Target, a NUDIX hydrolase from Micrococcales: MTREESPAQTLETWSPQHAVDRALWSEYVSFAQNADHAFRELSVEQHLTSSAFVFDAELENILLCFHGKGRFWVQFGGHIETSDASLAAAAQREGLEESGLTELTPLLSTPVDLDRHSLSQSFGTCRVHWDVGYAFTADRAASLQVSDESESVAWWPLGGLPEGCVQGLAERIDRVVDTVRKHRSDHVEGRSH

Starting minibinder: MIFYERLEGLNEEDLIKEAVKLYKENPSQREELMDELREVAKKEGMNYMEIYEALEARHEEEQ

The two are predicted to dock like this:
């Protein structure tokens, strides 16, 4: 897929595998109908974001970044830019920018999960990020480089994530891995002979 | 730990207020403060991300 694809087109044609994603799916489709909702600058209170879950080829390790100010490990991701051709392109751009990698290979062309979360309202400000996750592989031997926002970027075994992961990350990763493994199994088997 | 005992046992609102105060008063120890705040949140069953976002927002307003 090399053509520009709107967030609405992406979400409308996607069939989420997990119940938590199906529960959010209709609201995401409706939300994305307003093209302004893709961009923080046009929809400050609520907008879409994209995340990149980056694995090694064996699906044994995940690449995470450590957010220096907040002191937590998190997947790559960020806001959608007008130059991004799609949600997947935004996820890939963020993954490349935050890891210093030169290549990320998509594992699926579709989203792998949804994660909507509200930021604190303690100061009369409410912000909601409507996050859409994508999965990639990278060469475990490739050089990594931290971005301005990160203090560290490092590989972690899926069975041994670091202390201080952002809340909910382990459960989110488990669902992503399950989706990716099922897709990979289906494509290796292909059409049964 | 430098800040842990001052943070432990506070409710969420008081925790955020104290953390903002300590953040402003201790610019050279902000990493230690945030690490300890995360540990307090974990121990008390609080959502660290919500506390962090509230701290950032309150700190910006007080600048």
């Amino acid at each position: 897929m090399t053509r520009e694809e709107s967030p609405a087109q992406t979400l409308e044609t996607w069939s989420p595998q997990h119940a938590v994603d199906r529960a959010l799916w209709s609201e995401y489709v409706s939300f994305a109908q307003n093209a302004d909702h893709a961009f923080r600058e046009l929809s400050v209170e609520q907008h879409l974001t994209s995340s990149a879950f980056v694995f090694d080829a064996e699906l044994e390790n995940i690449l995470l970044c450590f957010h220096g100010k907040g002191r937590f490990w998190v997947q790559f991701g960020g806001h959608i830019e007008t130059s991004d051709a799609s949600l997947a392109a935004a996820a890939q751009r963020e993954g490349l920018e935050e890891s210093g990698l030169t290549e990320l290979t998509p594992l699926l062309s579709t989203p792998v999960d949804l994660d909507r979360h509200s930021l604190s309202q303690s100061f009369g400000t409410c912000r909601v990020h409507w996050d859409v996750g994508y999965a990639f592989t990278a060469d475990r031997a490739a050089s990594l480089q931290v971005s301005d926002e990160s203090e560290s970027v490092a590989w972690w075994p899926l069975g041994g994530l670091p202390e201080g992961c952002v809340q909910g990350l382990a459960e989110r990763i488990d669902r992503v891995v399950d989706t990716v493994r099922k897709h990979r199994s289906d494509h290796v088997e292909g059409r049964s002979h | 730990m430098i800040f842990y005992e001052r943070l432990e046992g506070l409710n969420e609102e008081d925790l955020i207020k104290e953390a903002v105060k300590l953040y402003k008063e201790n610019p050279s120890q902000r990493e230690e403060l945030m690490d300890e705040l995360r540990e307090v949140a974990k121990k008390e069953g609080m959502n660290y991300m919500e506390i962090y976002e509230a701290l950032e927002a309150r700190h910006e307003e007080e600048q």

The site consists of target strands carrying His67, Arg71, Phe72, His117 to Leu119, Arg127 to His129 and Glu151, together with loops at Gly68 to Gly70, Ser122 to Phe123 and Gly164 to Gln167. The helical binder ends at residue 63, so every higher number belongs to the target. All structures and binding outcomes here are computed, not measured. Each trial mutates the incumbent, the best design so far, and is compared with it.

## Trial 1: Positions 48 and 53

What follows from tyrosine 48 to lysine and glutamate 53 to methionine? In helix 3, Tyr48 hydrogen-bonds to the Gly70 backbone and Glu53 rests on Leu119.

Predicted affinity is lower, and the starting design stays. The variant has no reliable pose, so contacts cannot explain the loss.

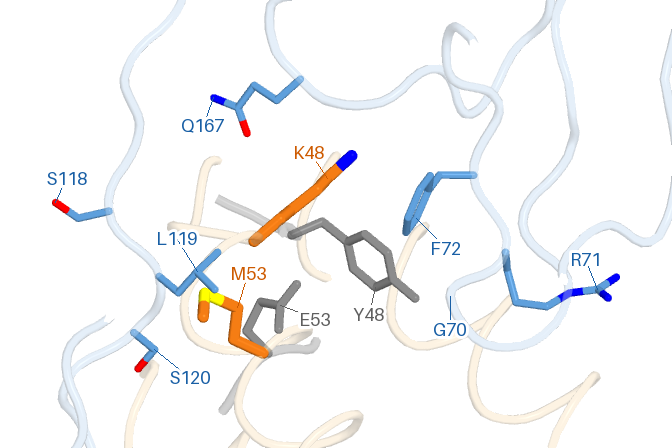
Lys48 and Met53 laid onto the earlier pose near Gly70 and Leu119, with old side chains gray, new ones orange and target residues blue. Dashes in these pictures mark polar contacts in a single prediction; the description keeps to bonds found in a majority of the models.

## Trial 2: Positions 49 and 52

How do methionine 49 to tyrosine and tyrosine 52 to phenylalanine fare? In helix 3, Met49 touches Phe72 and Val166, while Tyr52 lies against Lys69, Gly70 and Phe72.

The modelled interaction is about unchanged, and the incumbent stays. Both keep their partners, with Tyr49 adding His117 and Phe52 adding His67. The hydroxyl at 52 may be dispensable.

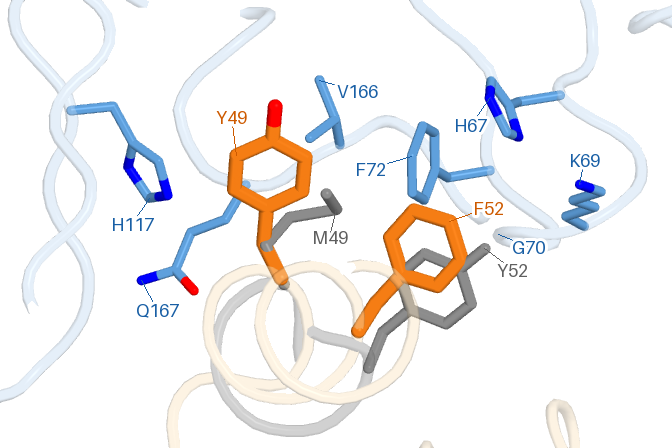
Tyr49 and Phe52 with His67, Phe72 and His117.

## Trial 3: Positions 31 and 38

What about glutamate 31 to asparagine and arginine 38 to asparagine, in helix 2? Glu31 forms a salt bridge with Arg71 but sits near the negative Glu151. Arg38 bonds to the Arg71 backbone and touches Gly164.

The modelled interaction gets stronger, and both mutations are kept. Asn31 still rests on Arg71, which Asn38 only grazes. Relief of repulsion from Glu151 may outweigh the lost bonds, though neither mutation is isolated.

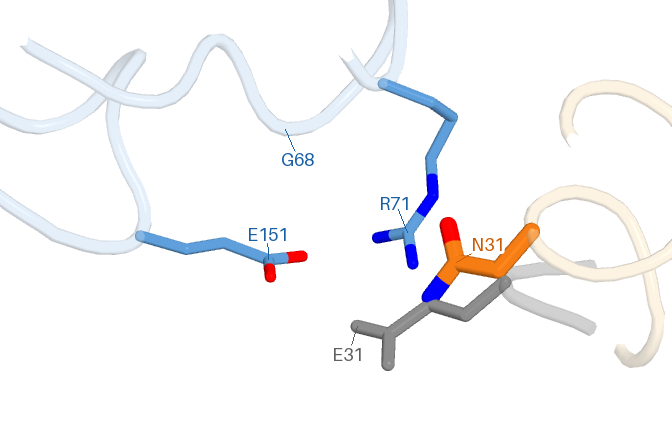
Asn31 with Arg71 and Glu151.

## Trial 4: Positions 50, 56 and 60

What comes of glutamate 50 to lysine, glutamate 56 to lysine and glutamate 60 to alanine? Along helix 3, Glu50 brushes Ser118 and Ser120, Glu56 brushes Lys69, and Glu60 pairs with Arg127.

Predicted affinity is much lower, with no dependable pose. Making this helix more positive near Lys69 and Arg127 plausibly adds repulsion while removing a salt bridge.

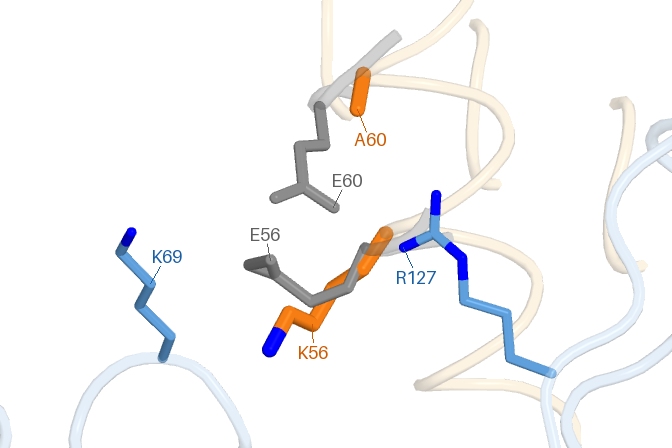
Lys56 and Ala60 laid onto the earlier pose near Lys69 and Arg127.

## Trial 5: Positions 42, 48 and 49

How does the binder take lysine 42 to glutamate, tyrosine 48 to lysine and methionine 49 to tyrosine? Lys42, in helix 2, has no steady partner. Tyr48 bonds to the Gly70 backbone and, through its own backbone, to Gln167. Met49 touches Phe72 and Val166.

Predicted affinity is higher, and all three carry forward. Lys48 keeps the Gln167 bond and reaches the Cys165 backbone. Tyr49 packs against Phe72 and His117 and hydrogen-bonds to His129, while Glu42 merely skims Gln167. Binder Asn38 gains bonds to the Gly70 and Arg71 backbones, and Met46 to Gln167. This wider network probably helps. Lys48 and Tyr49 each appeared earlier without a gain, so context seems to matter.

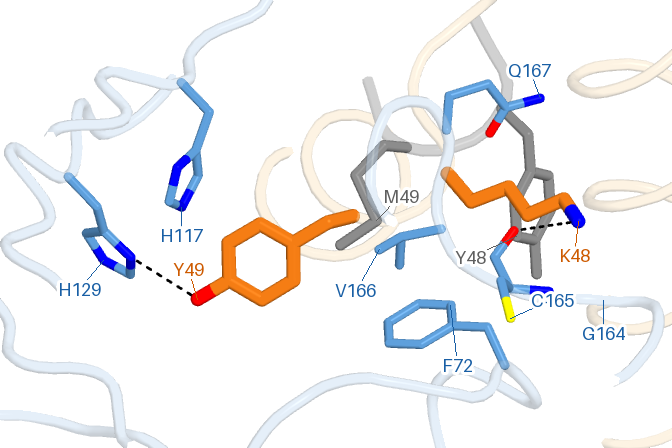
Lys48 and Tyr49 with Phe72, His129, Cys165 and Gln167.

## Trial 6: Positions 16 and 35

What happens with isoleucine 16 to arginine and aspartate 35 to valine? Ile16, in helix 1, contacts Leu119 and Phe123. Asp35, in helix 2, forms a salt bridge with Arg71.

The modelled interaction gets far weaker, and no convincing pose emerges. Putting charge against a nonpolar patch could be costly, as could removing Arg71's partner.

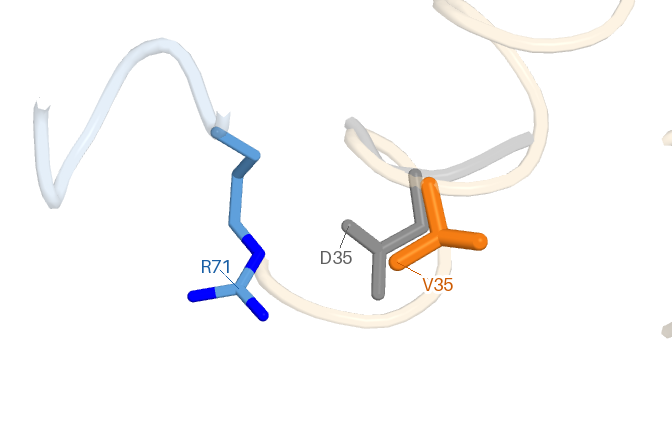
Val35 laid onto the earlier pose beside Arg71.

## Trial 7: Positions 38 and 52

Where do asparagine 38 to proline and tyrosine 52 to glutamine lead? Asn38 bonds to the Gly70 and Arg71 backbones, and Tyr52 covers His67, Lys69, Gly70 and Phe72.

Predicted affinity ends up far lower, and the placement is uncertain. Proline cannot donate hydrogen bonds and may distort helix 2, while glutamine lacks a broad ring.

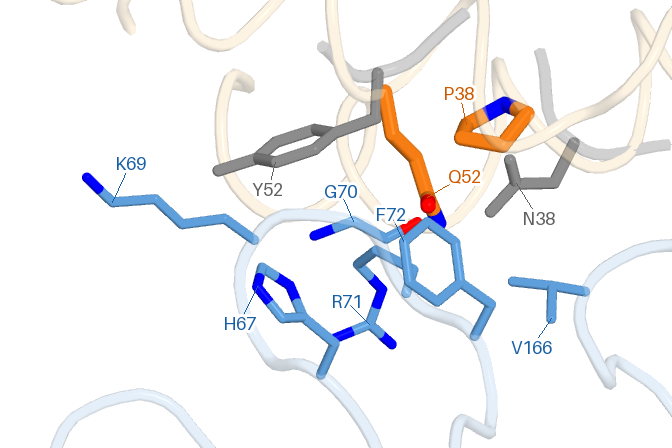
Pro38 and Gln52 laid onto the earlier pose near Gly70, Arg71 and Phe72.

## Trial 8: Positions 50 and 52

What do glutamate 50 to tyrosine and tyrosine 52 to valine do? Glu50 now lies along His117 to Leu119, bonding to the Leu119 backbone, and Tyr52 spans His67, Lys69, Gly70 and Phe72.

The modelled interaction gets much weaker, leaving no trustworthy pose. Valine is probably too small to replace the ring, and tyrosine may fit poorly at 50.

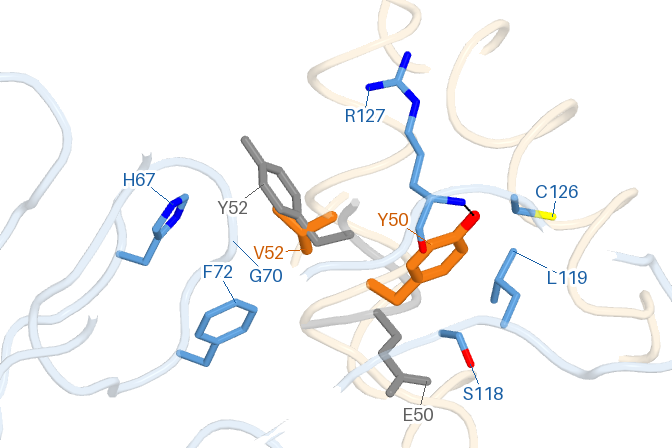
Tyr50 and Val52 with Phe72, Ser118 and Leu119.

## Trial 9: Positions 13 and 52

What is the effect of glutamate 13 to leucine with tyrosine 52 to glutamine? Glu13, in helix 1, leans on Phe123, and Tyr52 has the same partners as before.

Predicted affinity is sharply lower. Gln52 retains Gly70 and Phe72 but loses His67 and Lys69. Leu13 shifts to Ser122, making a backbone bond, and binder Arg58 leaves Phe123. Position 52 again seems to favor a ring, though it never changes alone.

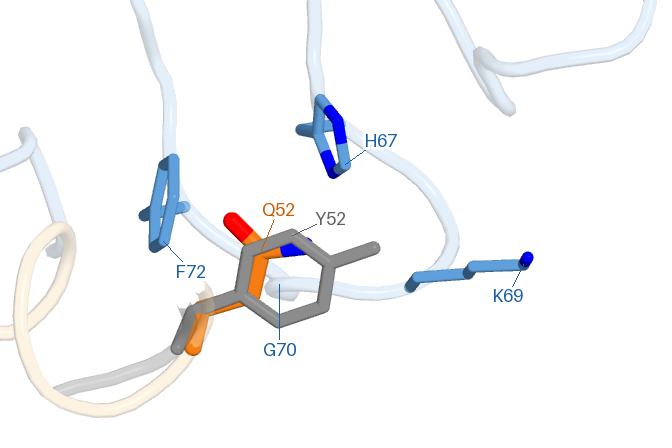
Gln52 with His67, Lys69, Gly70 and Phe72.

## Trial 10: Positions 13 and 41

How about glutamate 13 to arginine and alanine 41 to leucine? Glu13 contacts Phe123, while Ala41, in helix 2, just reaches Gln167.

A far weaker modelled interaction results, without a settled pose. Charge reversal at 13 or crowding at 41 could be responsible.

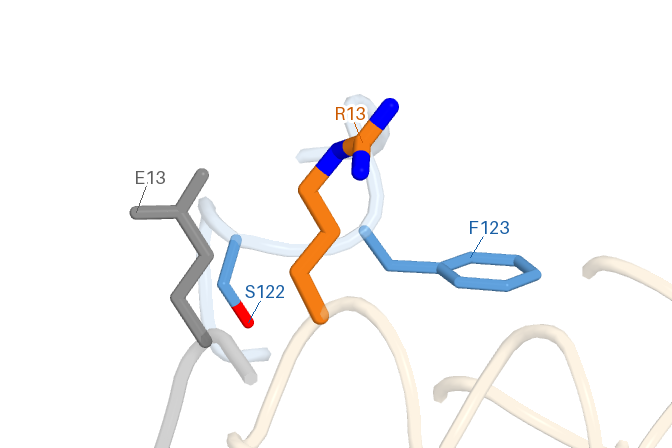
Arg13 with Ser122 and Phe123.

## Trial 11: Positions 12 and 53

What follows glutamate 12 to glycine and glutamate 53 to valine? Glu12, in helix 1, grazes Leu119 and Phe123, and Glu53 now rests on His129.

Predicted affinity is considerably lower, and the pose is unresolved. Both replacements are poorer helix formers, and valine may fall short of His129.

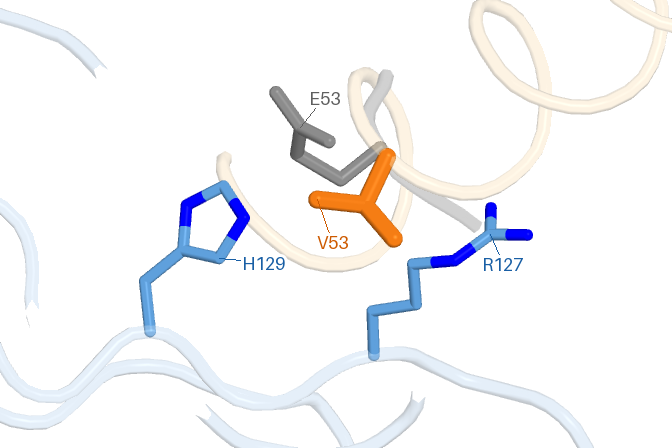
Val53 laid onto the earlier pose near Arg127 and His129.

## Trial 12: Positions 53 and 58

How do glutamate 53 to methionine and arginine 58 to leucine perform? Glu53 touches His129. Arg58, in helix 3, lies against Phe123 and bonds to its backbone.

The modelled interaction gets stronger, giving a new incumbent. Met53 packs against both Arg127 and His129, while Leu58 touches Phe123 only lightly. Leu119 now meets binder Ala54 instead of Glu50. Methionine's long, flexible chain may suit these flat side chains, although trial 1 shows that it guarantees no gain.

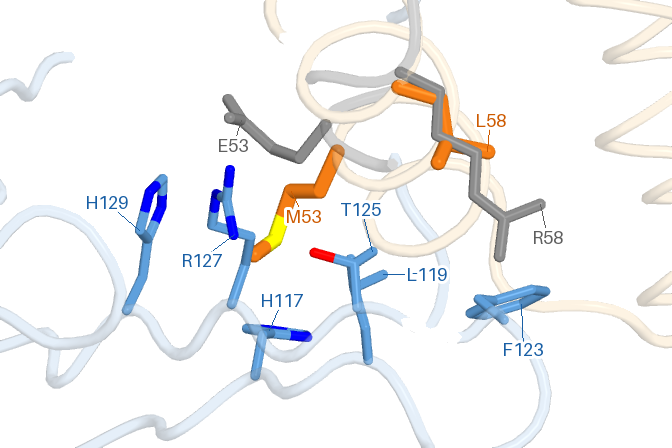
Met53 and Leu58 with Phe123, Arg127 and His129.

## Trial 13: Positions 42 and 53

What results from glutamate 42 to asparagine and methionine 53 to aspartate? Glu42 has no lasting target contact, and Met53 lies across Arg127 and His129.

Predicted affinity is much lower, with no credible pose. Since glutamate is tolerated at 53, aspartate's shortness is a likelier problem than its charge.

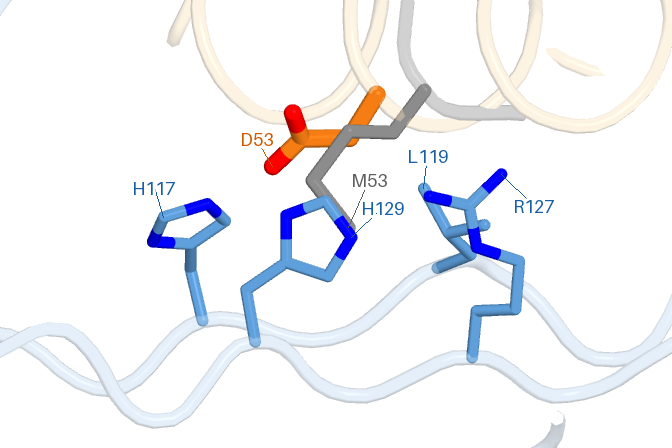
Asp53 with His117, Arg127 and His129.

## Trial 14: Positions 50 and 61

What of glutamate 50 to histidine and glutamate 61 to leucine? Glu50 now hydrogen-bonds to His117, and Glu61, late in helix 3, forms a salt bridge with Arg127.

The modelled interaction gets far weaker. His50 only skims Ser118 and Leu119, and Leu61 scarcely reaches Thr125. Both polar links disappear, and the one to His117 may matter more, since binder Glu60 can also pair with Arg127.

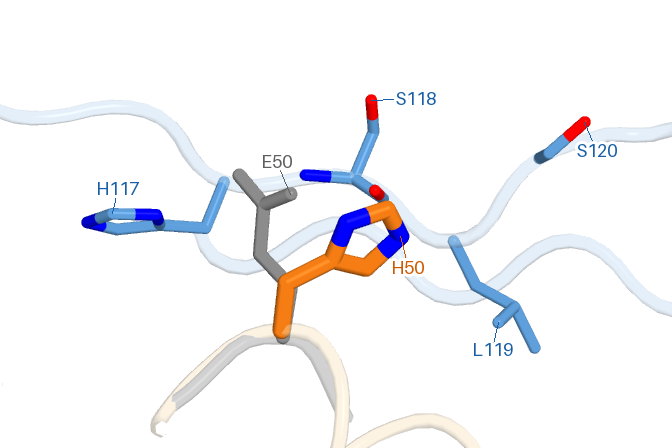
His50 with His117, Ser118 and Leu119.

## Trial 15: Positions 16 and 50

What happens with isoleucine 16 to methionine and glutamate 50 to proline? Ile16 sits against Phe123, and Glu50 bonds to His117.

Predicted affinity is far lower, and the binder cannot be placed reliably. Proline removes the carboxylate and may strain helix 3, while methionine's share is unknown.

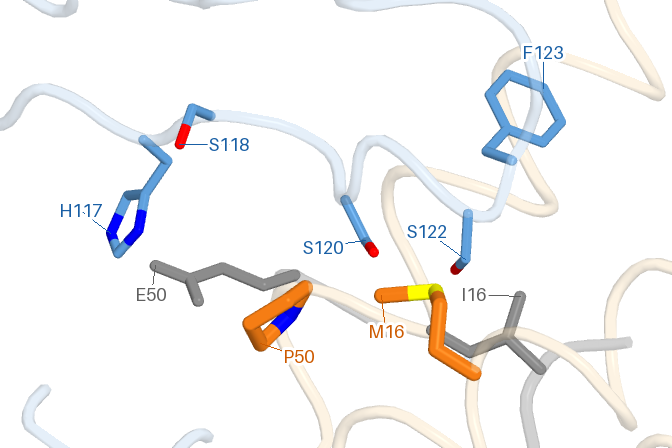
Met16 and Pro50 with His117 and Phe123.

## Trial 16: Positions 54 and 61

Where do alanine 54 to glycine and glutamate 61 to alanine leave the design? Ala54, in helix 3, contacts Leu119 and Phe123, and Glu61 pairs with Arg127.

Predicted affinity is higher, and both mutations are adopted. Gly54 just brushes Leu119, and Ala61 has no steady partner. These reduced contacts do not explain the gain, but the salt bridge from 61 appears expendable.

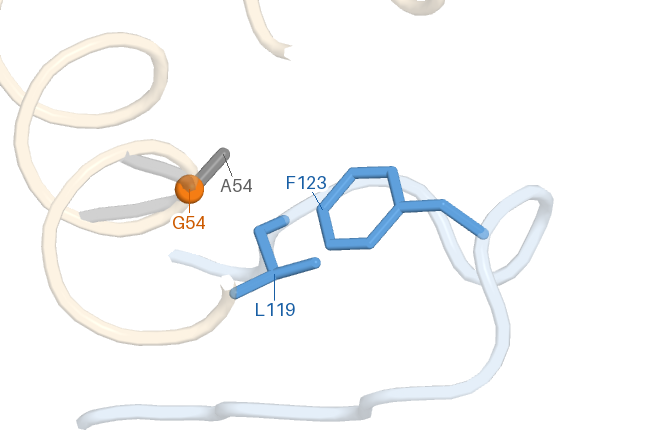
Gly54 with Leu119 and Phe123.

## Trial 17: Positions 35 and 38

What comes of aspartate 35 to glutamine and asparagine 38 to threonine? Asp35 pairs with Arg71, and Asn38 bonds to the Gly70 and Arg71 backbones.

The modelled interaction gets much weaker, with no clear pose. Glutamine cannot form the salt bridge, and threonine may be too short to reach the target backbone.

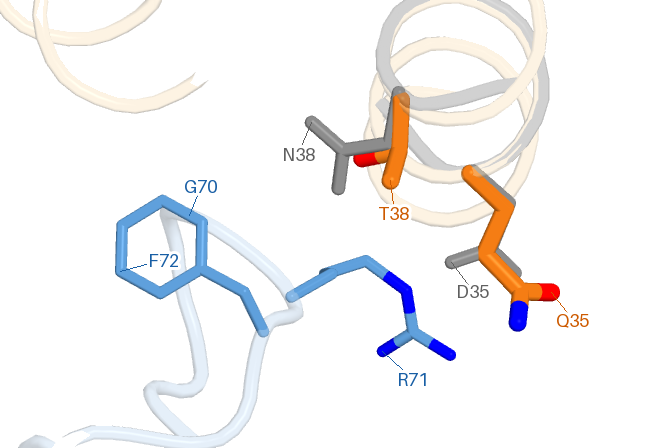
Gln35 and Thr38 laid onto the earlier pose near Gly70 and Arg71.

## Trial 18: Positions 48 and 49

How do lysine 48 to tyrosine and tyrosine 49 to leucine fare? Lys48 bonds to the Gly164 and Cys165 backbones and to Gln167. Tyr49 contacts Phe72 and His117 and bonds to His129.

Predicted affinity is far lower. Tyr48 keeps the Gln167 bond but turns back to Gly70, a partner binder Asn38 loses. Leu49 packs against Phe72, His117 and Val166 but cannot hydrogen-bond to His129. Undoing much of trial 5's network is the likely cause.

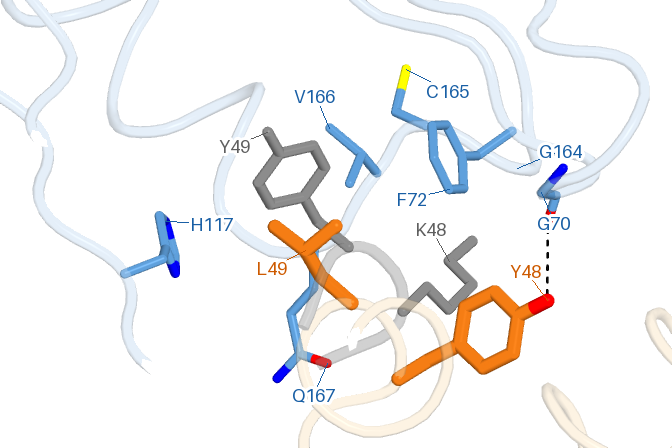
Tyr48 and Leu49 with Gly70, Phe72, His117 and Val166.

## What the target wants

The best design is the incumbent from trial 16, which also carries the mutations of trials 3, 5 and 12. Its interface is confidently modelled, and its predicted affinity is far higher than the starting design's.

Final sequence: MIFYERLEGLNEEDLIKEAVKLYKENPSQRNELMDELNEVAEKEGMNKYEIYMGLEALHEAEQ

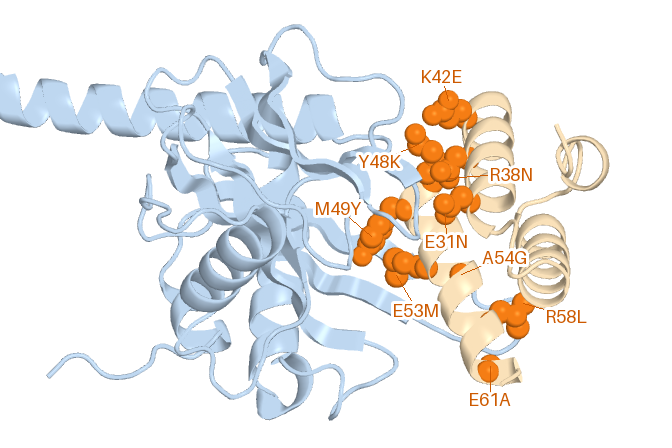
The final complex, with the target pale blue, the binder pale orange and side chains that differ from the start as orange spheres.

Because mutations come in groups, individual preferences are inferences. In helix 2, the predictions favor surrounding target Arg71 with a neutral Asn31, Met34, an acidic Asp35, and Asn38 bonding to the target backbone.

In helix 3, they favor Lys48 reaching the Gly164 and Cys165 backbones, combined with Tyr49 between Phe72, His117 and His129. They also favor glutamate at 50 for His117, an aromatic ring at 52 against His67 to Phe72, a long chain such as methionine at 53, and Glu60 opposite Arg127. Positions 54 and 61 can be small. Binder Glu13, Ile16, Lys17 and Leu58 together cover target Phe123.

The predictions disfavor proline at 38 or 50, losing the acid at 35 or 50, nonaromatic residues at 52, short side chains at 53, and making the surface opposite Lys69 and Arg127 strongly positive.